# Fitting a helical minibinder to an XRE family regulator

A surface rich in charged side chains poses a chemical problem for a binder. Covering a charge strips away its water, a cost that hydrogen bonds or opposite charges must repay, while any nonpolar patch in between calls for a partner of matching shape. Our target, an XRE family transcriptional regulator from Eubacteriales, has many such charges.

Target sequence (possibly one domain of the protein): MGRRINEKNAKKHKVNICGEWIKYVRTGHYDKYHPKISQDTLIARLQTRGLMMKRSSLSRIETGCRALTDLEVVYFAEALRVPVTFLYEGTNKQMPKTEDLSSMVAERDEKELE

Starting minibinder, 87 residues: SREDEEITFEEARELLRRGLEEVRRRYPDMSPSEEAEYLRLGLAYLAKAREHPRGERISYGDARYAIRWAVEDIESLLEARRRRARQ

A model of the two together, with the target as the first chain:
């Protein structure tokens, strides 16, 4: 029964590194300006930008079981309204804990708007 | 600046309802259930953006940002429905 073994191996060996961060942003963990949205809402945003995606494909992307192209990563970053670089490593999760980093980014954006 | 001005959560809800009027003008085929979904999304986004869970105030900038997301999301859902209906 190879399907059980393949599912177990797929869960152990991810074929993308961005899916974890896509889910992190989609479920409202990025910042106060990024509320949780449904998978259907994310798919609708992607379709508006020209990327057609099935719900099952999005689920497999988020669990690391479907490969992502570099072009697809750009569509996700735009639809989630985050920098592309966040989807590869997630700065808020893997950096040393510091309120200053998140605060400095917010202050920089506010000053640039003035 | 105007973006830092505090408004009541009731004032933010009124801004959300005005956003609905703008969506209706662009999507006259918007259904009552889609209107309810817009309001549900907008209230959730406003609640996330305020500083205190039981707070009665939110900055104008945070409210405007939350409402902009709700408008964009409901329009994306409306466009997806239209595309499916053409098939």
């Amino acid at each position: 029964m190879g399907r059980r073994i393949n599912e177990k191996n797929a869960k152990k060996h991810k074929v993308n590194i961005c899916g974890e961060w896509i889910k992190y942003v989609r479920t409202g963990h990025y910042d106060k300006y990024h509320p949780k949205i449904s998978q259907d809402t994310l798919i609708a945003r992607l379709q508006t930008r020209g990327l057609m995606m099935k719900r099952s494909s999005l689920s497999r992307i988020e669990t690391g079981c479907r490969a992502l192209t570099d072009l697809e990563v750009v569509y996700f970053a735009e639809a989630l309204r985050v920098p592309v670089t966040f989807l590869y490593e997630g700065t808020n999760k893997q950096m040393p804990k510091t309120e200053d980093l998140s605060s400095m980014v917010a202050e920089r954006d506010e000053k640039e708007l003035e | 600046s105007r973006e830092d001005e505090e408004i009541t959560f009731e004032e933010a809800r009124e801004l959300l309802r005005r956003g609905l009027e703008e969506v209706r003008r662009r999507y006259p085929d918007m259904s009552p259930s889609e209107e309810a979904e817009y309001l549900r999304l907008g209230l959730a986004y406003l609640a996330k953006a305020r500083e205190h869970p039981r707070g009665e105030r939110i900055s104008y900038g945070d409210a405007r940002y939350a409402i902009r997301w709700a408008v964009e999301d409901i329009e994306s859902l409306l466009e997806a429905r239209r595309r499916r209906a053409r098939q």

All structures and effects here come from a structure prediction model, and real binding may differ. Each variant carries one or two replacements in the binder and is compared with the parent, the best design so far. The first parent is the starting design, which the model cannot place on the target with confidence.

## The binder's second and third helices

Q: How do D to R at position 73 and S to Y at position 76 affect binding?

A: Negatively, the model suggests. These replacements reverse a charge and add an aromatic ring, one turn apart on helix 3. Neither parent nor variant has a reliable pose, so contacts cannot explain the drop.

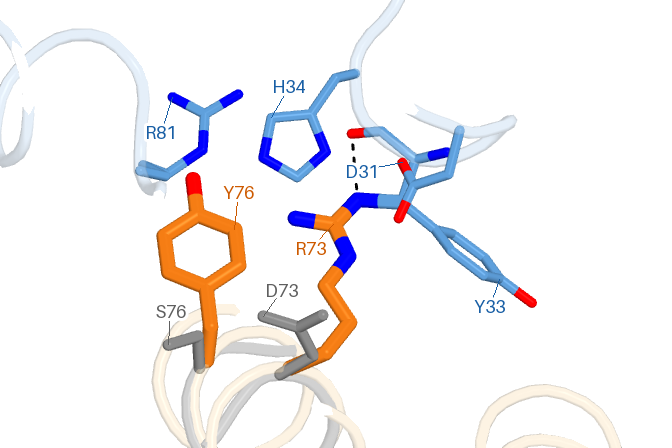
D to R at position 73 and S to Y at position 76 near target D31, Y33, H34 and R81, with the old binder laid onto the new pose, old side chains gray, new ones orange and target residues blue. In every panel, a dashed line is a polar contact in that particular model; the discussion ignores those that don't recur across predictions.

Q: Would K to Y at position 48 with R to T at position 83 disrupt binding?

A: Yes, predicted binding weakens. Helices 2 and 3 each give up a long, positively charged side chain, and the binder's placement remains uncertain.

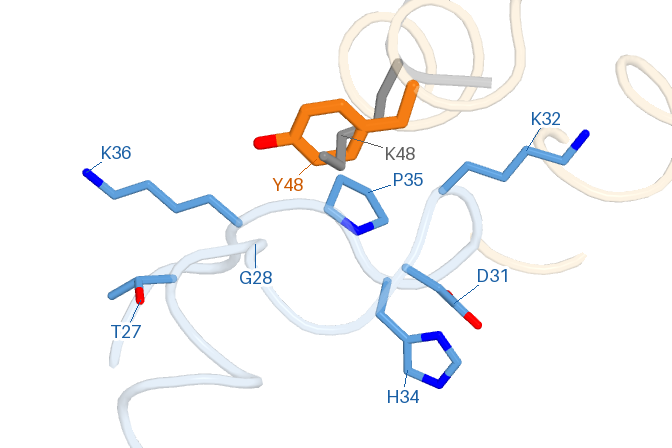
K to Y at position 48, with target T27, G28, D31, K32, H34, P35 and K36.

Q: Is the variant with Y to F at position 45 and D to P at position 73 worth pursuing?

A: No, it is expected to bind worse. Position 45 in helix 2 loses a hydroxyl, and helix 3 gains a proline, which cannot donate a backbone hydrogen bond. A disturbed helix is plausible, but there is no trustworthy pose to check.

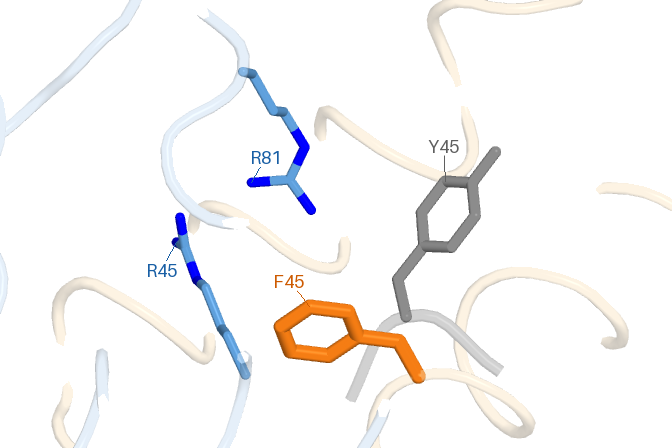
Y to F at position 45 near target R45 and R81, with the old binder laid onto the new pose.

Q: What is the impact of W to E at position 69?

A: Negligible, by prediction. Trading a large aromatic ring on helix 3 for an acid leaves the binder without a clear place on the target, and the parent keeps W69.

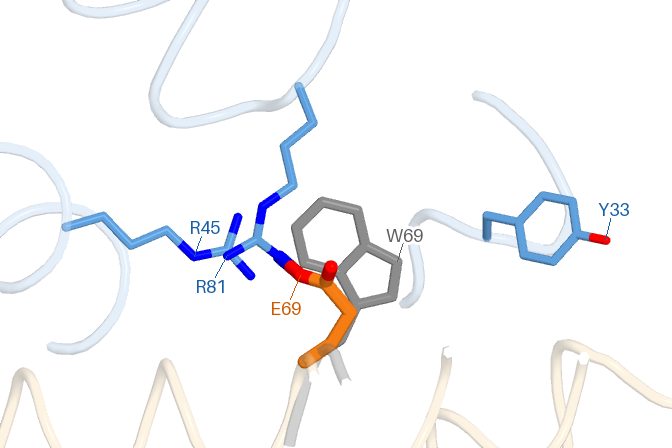
W to E at position 69, with target Y33, R45 and R81.

Q: Does binding suffer from Y to E at position 45 and S to T at position 76?

A: In the model, yes. An acid replaces the ring on helix 2, and helix 3 takes a branched residue that generally suits helices poorly. With the pose unresolved, either could be responsible.

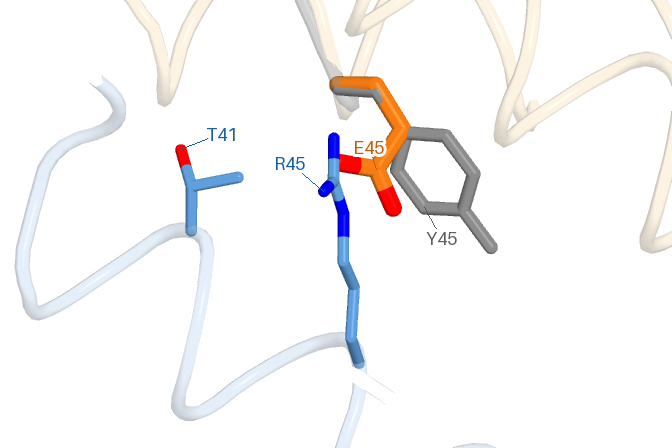
Y to E at position 45 near target T41 and R45, with the old binder laid onto the new pose.

Q: Is Y to L at position 45 with L to F at position 77 worth keeping?

A: No, computed binding is worse. Helix 2 loses an aromatic ring and helix 3 gains one, with no dependable interface to interpret. The starting design remains the parent.

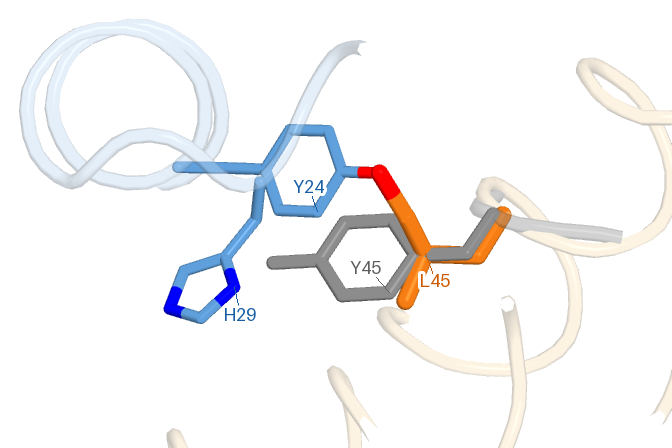
Y to L at position 45 near target Y24 and H29, with the old binder laid onto the new pose.

## Position 76 and its neighbor

Q: How would you describe the impact of S to A at position 76?

A: Positive, the model predicts. The binder now adopts a confident pose, with its A76 against target A44. Alanine favors helices and, unlike serine, has no hydroxyl to satisfy when buried, so it probably suits this close nonpolar contact. This variant becomes the parent.

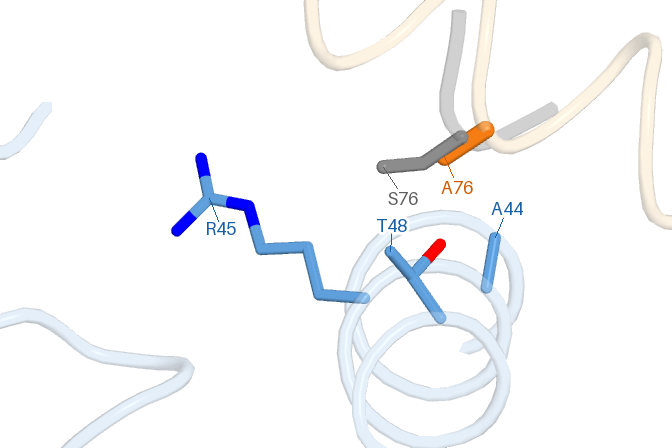
S to A at position 76, with target A44, R45 and T48.

Q: Would A to L at position 76 with L to K at position 77 disrupt binding?

A: Yes, the predicted loss is large. In the parent, both residues rest on target A44, whereas the variant has no reliable pose. Extra bulk at 76 or a charge at 77 could each spoil the fit around that small methyl group.

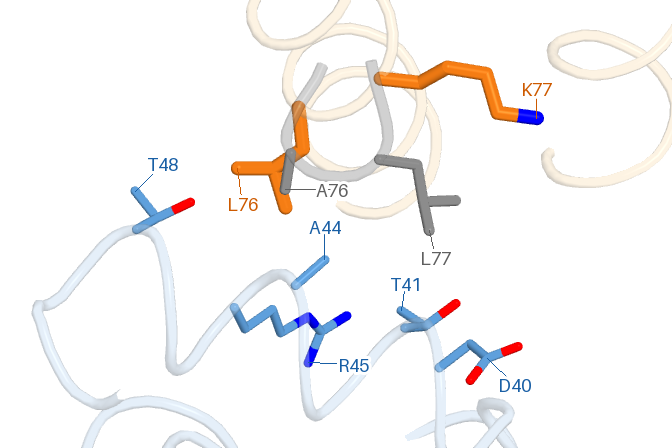
A to L at position 76 and L to K at position 77, with target D40, T41, A44, R45 and T48.

## Around the target's loop

Q: Is the variant with Y to F at position 45 and K to Q at position 48 worth pursuing?

A: No, it is modelled to bind worse. The parent's Y45 lies against target P35 and I37. Its K48 runs along target K32 and P35 and hydrogen bonds to the backbone of target G28. The variant's pose is uncertain, perhaps because glutamine lacks lysine's reach and charge, though the missing tyrosine hydroxyl may also matter.

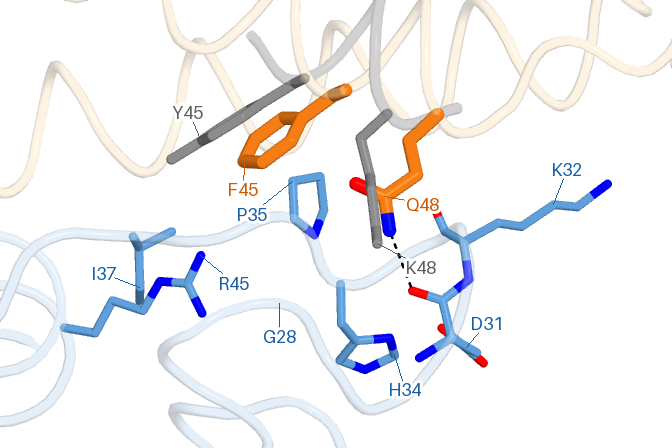
K to Q at position 48 and Y to F at position 45, with target G28, D31, K32, H34, P35, I37 and R45.

Q: What do A to L at position 49 and W to F at position 69 do for binding?

A: Very little, according to the model. Binder A49 only grazes target K32, while leucine packs against both K32 and Y33. Binder F69 leans on target R81, as the tryptophan does.

Elsewhere, binder Y45 gains hydrogen bonds to target R45 and R81, and binder D73 forms a salt bridge with that R81. However, Y45 leaves target I37, and binder E51 loses its salt bridge to target K32. The gains and losses may cancel, and the parent stays.

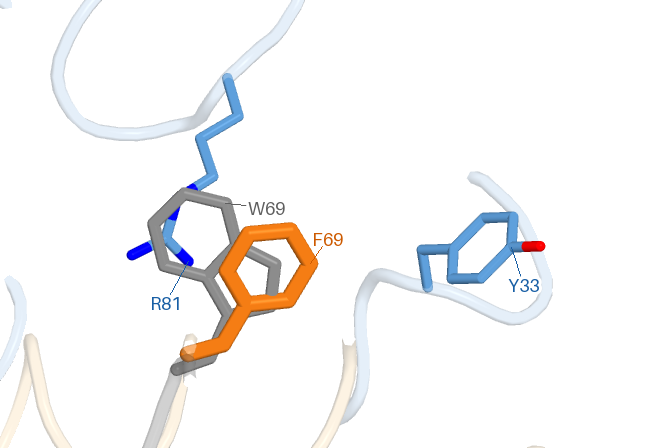
W to F at position 69, with target Y33 and R81.

Q: Would K to I at position 48 with D to E at position 62 disrupt binding?

A: Yes, severely, in the prediction. The parent's D62, on helix 3, forms a salt bridge with target K32 and a hydrogen bond with target Y33. Glutamate keeps the charge but extends it by one carbon, and isoleucine at 48 cannot hydrogen bond to target G28. Both grips on the loop are altered, which may explain why the pose becomes unreliable.

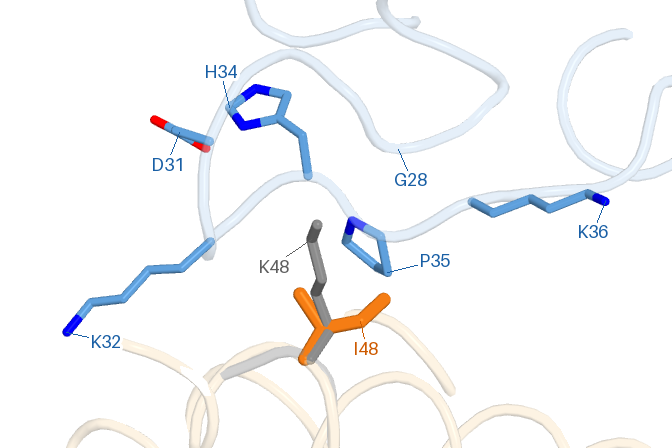
K to I at position 48, laid onto the parent's pose, with target G28, D31, K32, H34, P35 and K36.

## Along the target's helix and beside its loop

Q: Is L to Q at position 77 with A to L at position 80 worth pursuing?

A: Not for binding, which is predicted to stay about level. Leucine at 80 covers target A44, Q47 and T48, where alanine only brushes Q47. Meanwhile, glutamine at 77 trades leucine's packing on target A44 for faint contact with T41 and A44. One change may offset the other, and neither is kept.

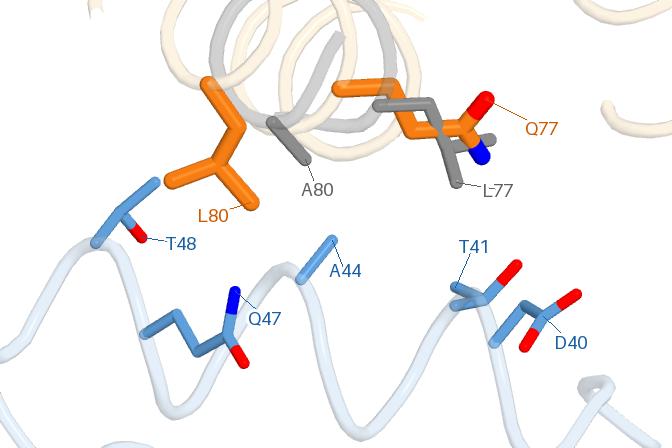
A to L at position 80 and L to Q at position 77, with target D40, T41, A44, Q47 and T48.

Q: How do Y to Q at position 45 and K to F at position 48 affect binding?

A: Very negatively, the model indicates. The variant gives up the ring that lies on target P35 and I37, along with the amine that reaches the backbone of target G28. It can no longer be placed confidently. A ring at 48 apparently does not make up for those losses.

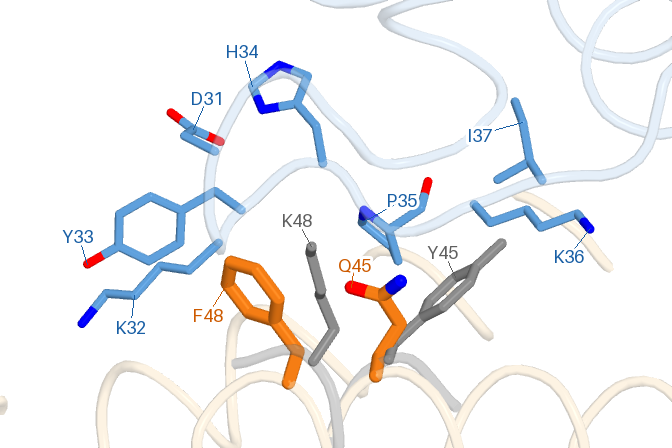
K to F at position 48 and Y to Q at position 45, laid onto the parent's pose, with target D31, K32, Y33, H34, P35, K36 and I37.

Q: Does binding suffer from E to A at position 79 and A to L at position 80?

A: No, it is predicted to improve. Position 79 has no lasting contact with the target before or after, but binder L80 goes beyond alanine's light touch on target Q47 to pack against D40 and A44. Binder L77 also reaches target D40, binder R84 forms a salt bridge with it, and binder Y45 hydrogen bonds to target R45. The bridge from binder E51 to target K32 is lost.

Having leucines at both 77 and 80 may be what helps, though a contribution from position 79 cannot be excluded. Both replacements enter the parent.

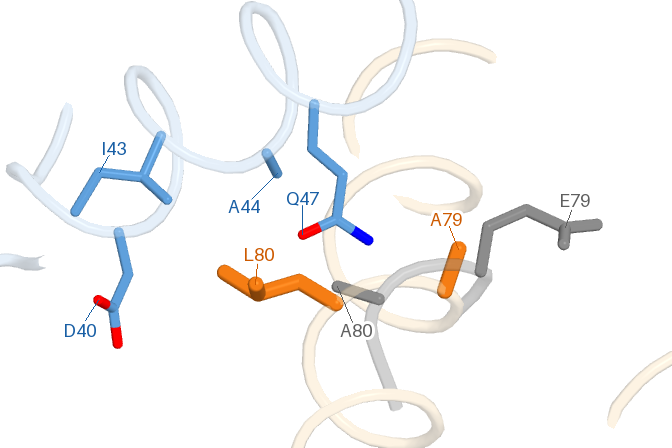
A to L at position 80 and E to A at position 79, with target D40, I43, A44 and Q47.

Q: Is A to Y at position 76 worth pursuing?

A: No, it is expected to bind far worse. The parent's alanine sits against target A44, and tyrosine there is enough on its own to unsettle the pose. The likely reason is lack of room, which also fits the earlier variants with larger residues here.

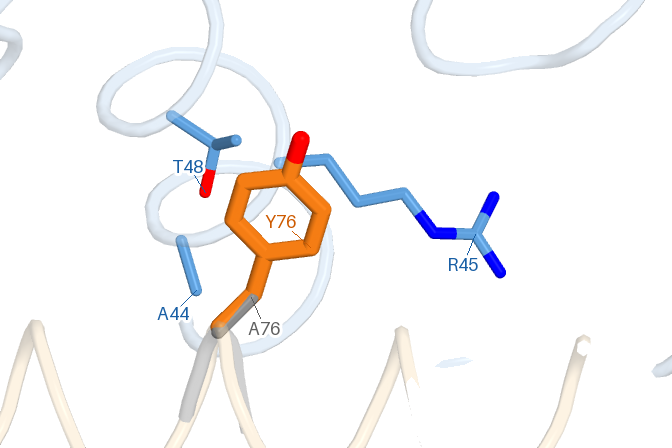
A to Y at position 76, laid onto the parent's pose, with target A44, R45 and T48.

## The aromatic side chains and position 49

Q: What is the impact of W to F at position 69 with L to I at position 78?

A: Strongly positive, as computed. The smaller ring still packs against target R81, and neither leucine nor isoleucine at 78 makes steady contact with the target. The contacts do not explain a gain this large. F69 also appeared in an earlier, neutral pair, so we cannot credit it alone. Both replacements carry forward.

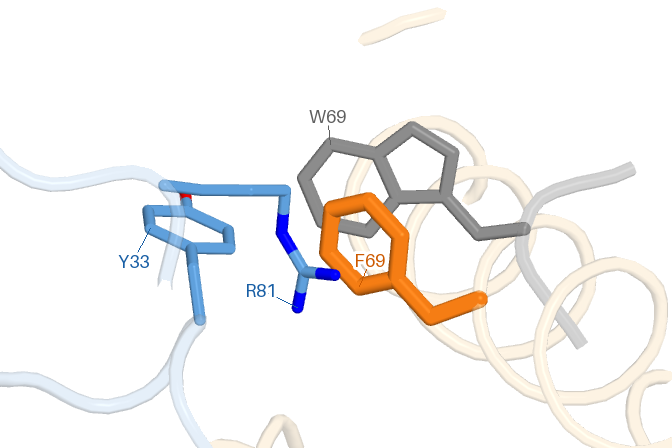
W to F at position 69, with target Y33 and R81.

Q: Would Y to N at position 27 with A to L at position 49 disrupt binding?

A: Yes, the model expects weaker binding. Leucine at 49 again turns a glancing contact with target K32 into packing on K32 and Y33. Position 27, in a binder loop, stays clear of the target with either residue. The contacts do not account for the decline, though Y27 might support the binder's own fold.

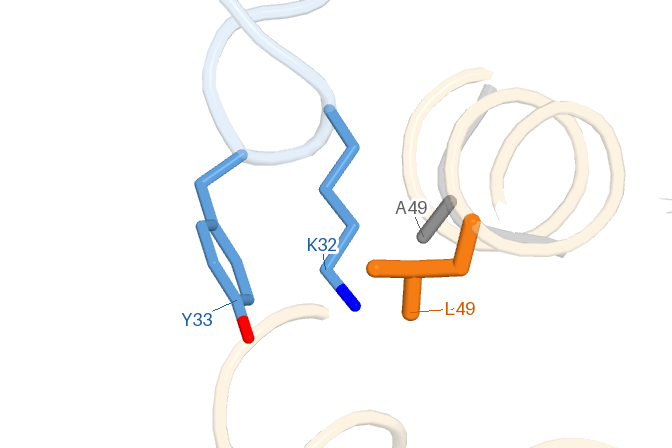
A to L at position 49, with target K32 and Y33.

Q: Is Y to F at position 38 with A to L at position 49 worth keeping?

A: No, predicted binding falls. Binder L49 makes the same added contacts with target K32 and Y33, while position 38 in helix 2 loses a hydroxyl and has no steady target contact in either form. Again the interface offers no explanation, and the parent is unchanged.

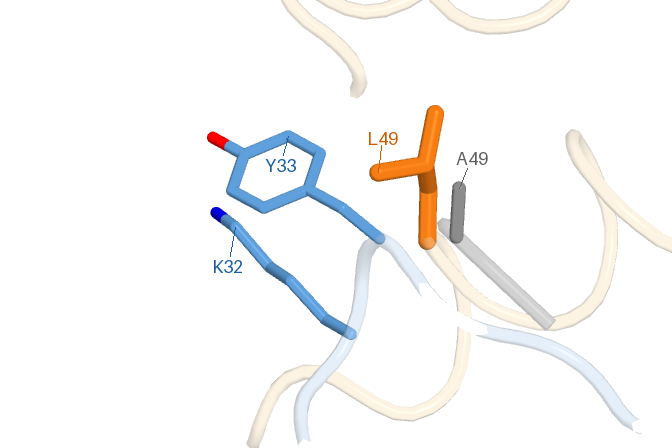
A to L at position 49, with target K32 and Y33.

Q: How would you describe the impact of A to L at position 49 with Y to I at position 65?

A: Positive, in the prediction. Binder L49 packs on target K32 and Y33, where alanine hardly reaches K32. Isoleucine at 65 on helix 3 keeps the tyrosine's contact with target Y33, and binder K48 gains contact with target H34. Since L49 brings no net gain in its other pairings, the smaller residue at 65 may let the two fit around Y33 together, although I65 could be helping by itself. Both are kept.

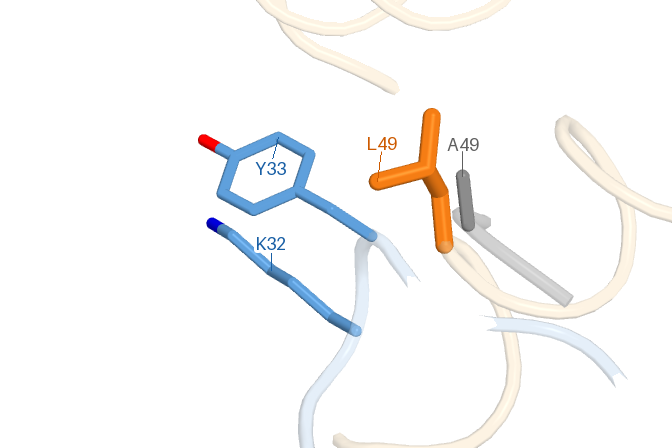
A to L at position 49, with target K32 and Y33.

## What this target wants from a binder

That last variant is the best overall, with a confidently modelled interface and far better predicted binding than the start. It carries L49, I65, F69, A76, I78, A79 and L80.

Final sequence: SREDEEITFEEARELLRRGLEEVRRRYPDMSPSEEAEYLRLGLAYLAKLREHPRGERISYGDARIAIRFAVEDIEALIALRRRRARQ

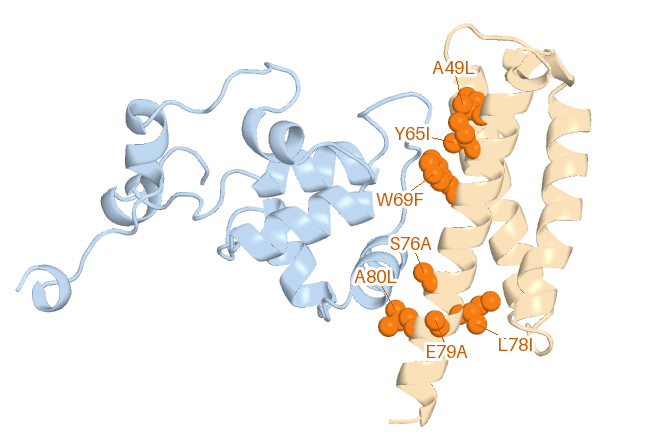
The whole final complex, with the target pale blue, the binder pale orange and side chains that differ from the start as orange spheres.

Along the target's helix, the predictions favor a small residue flanked by larger nonpolar ones. Binder A76 sits on target A44, with binder L77 covering target D40, T41 and A44, and binder L80 covering target A44 and Q47. Binder R83 also rests on Q47. Alanine at 76 is the best-supported choice, being the only replacement that helps when made alone.

At the target's loop, they favor aliphatic packing combined with polar anchors. Binder L49 and I65 meet target Y33, binder D62 pairs with target K32 and hydrogen bonds to Y33, and binder K48 reaches the backbone of target G28 while lying along K32, H34 and P35.

Around the target's arginines, the favored design supplies acids and rings. Binder D73 forms salt bridges with target R45 and R81, and binder E72 and F69 add a salt bridge and packing at R81. Binder Y45 hydrogen bonds to both arginines while resting on target P35.

The predictions argue against bulk at 76 and, less firmly, against a polar or charged residue at 77. They also discourage replacing binder Y45, K48, D62 or D73, although those positions are only ever changed in pairs. Finally, added packing does not guarantee a predicted gain: the leucines at 49 and 80 each appear in an improved design only with a particular partner replacement.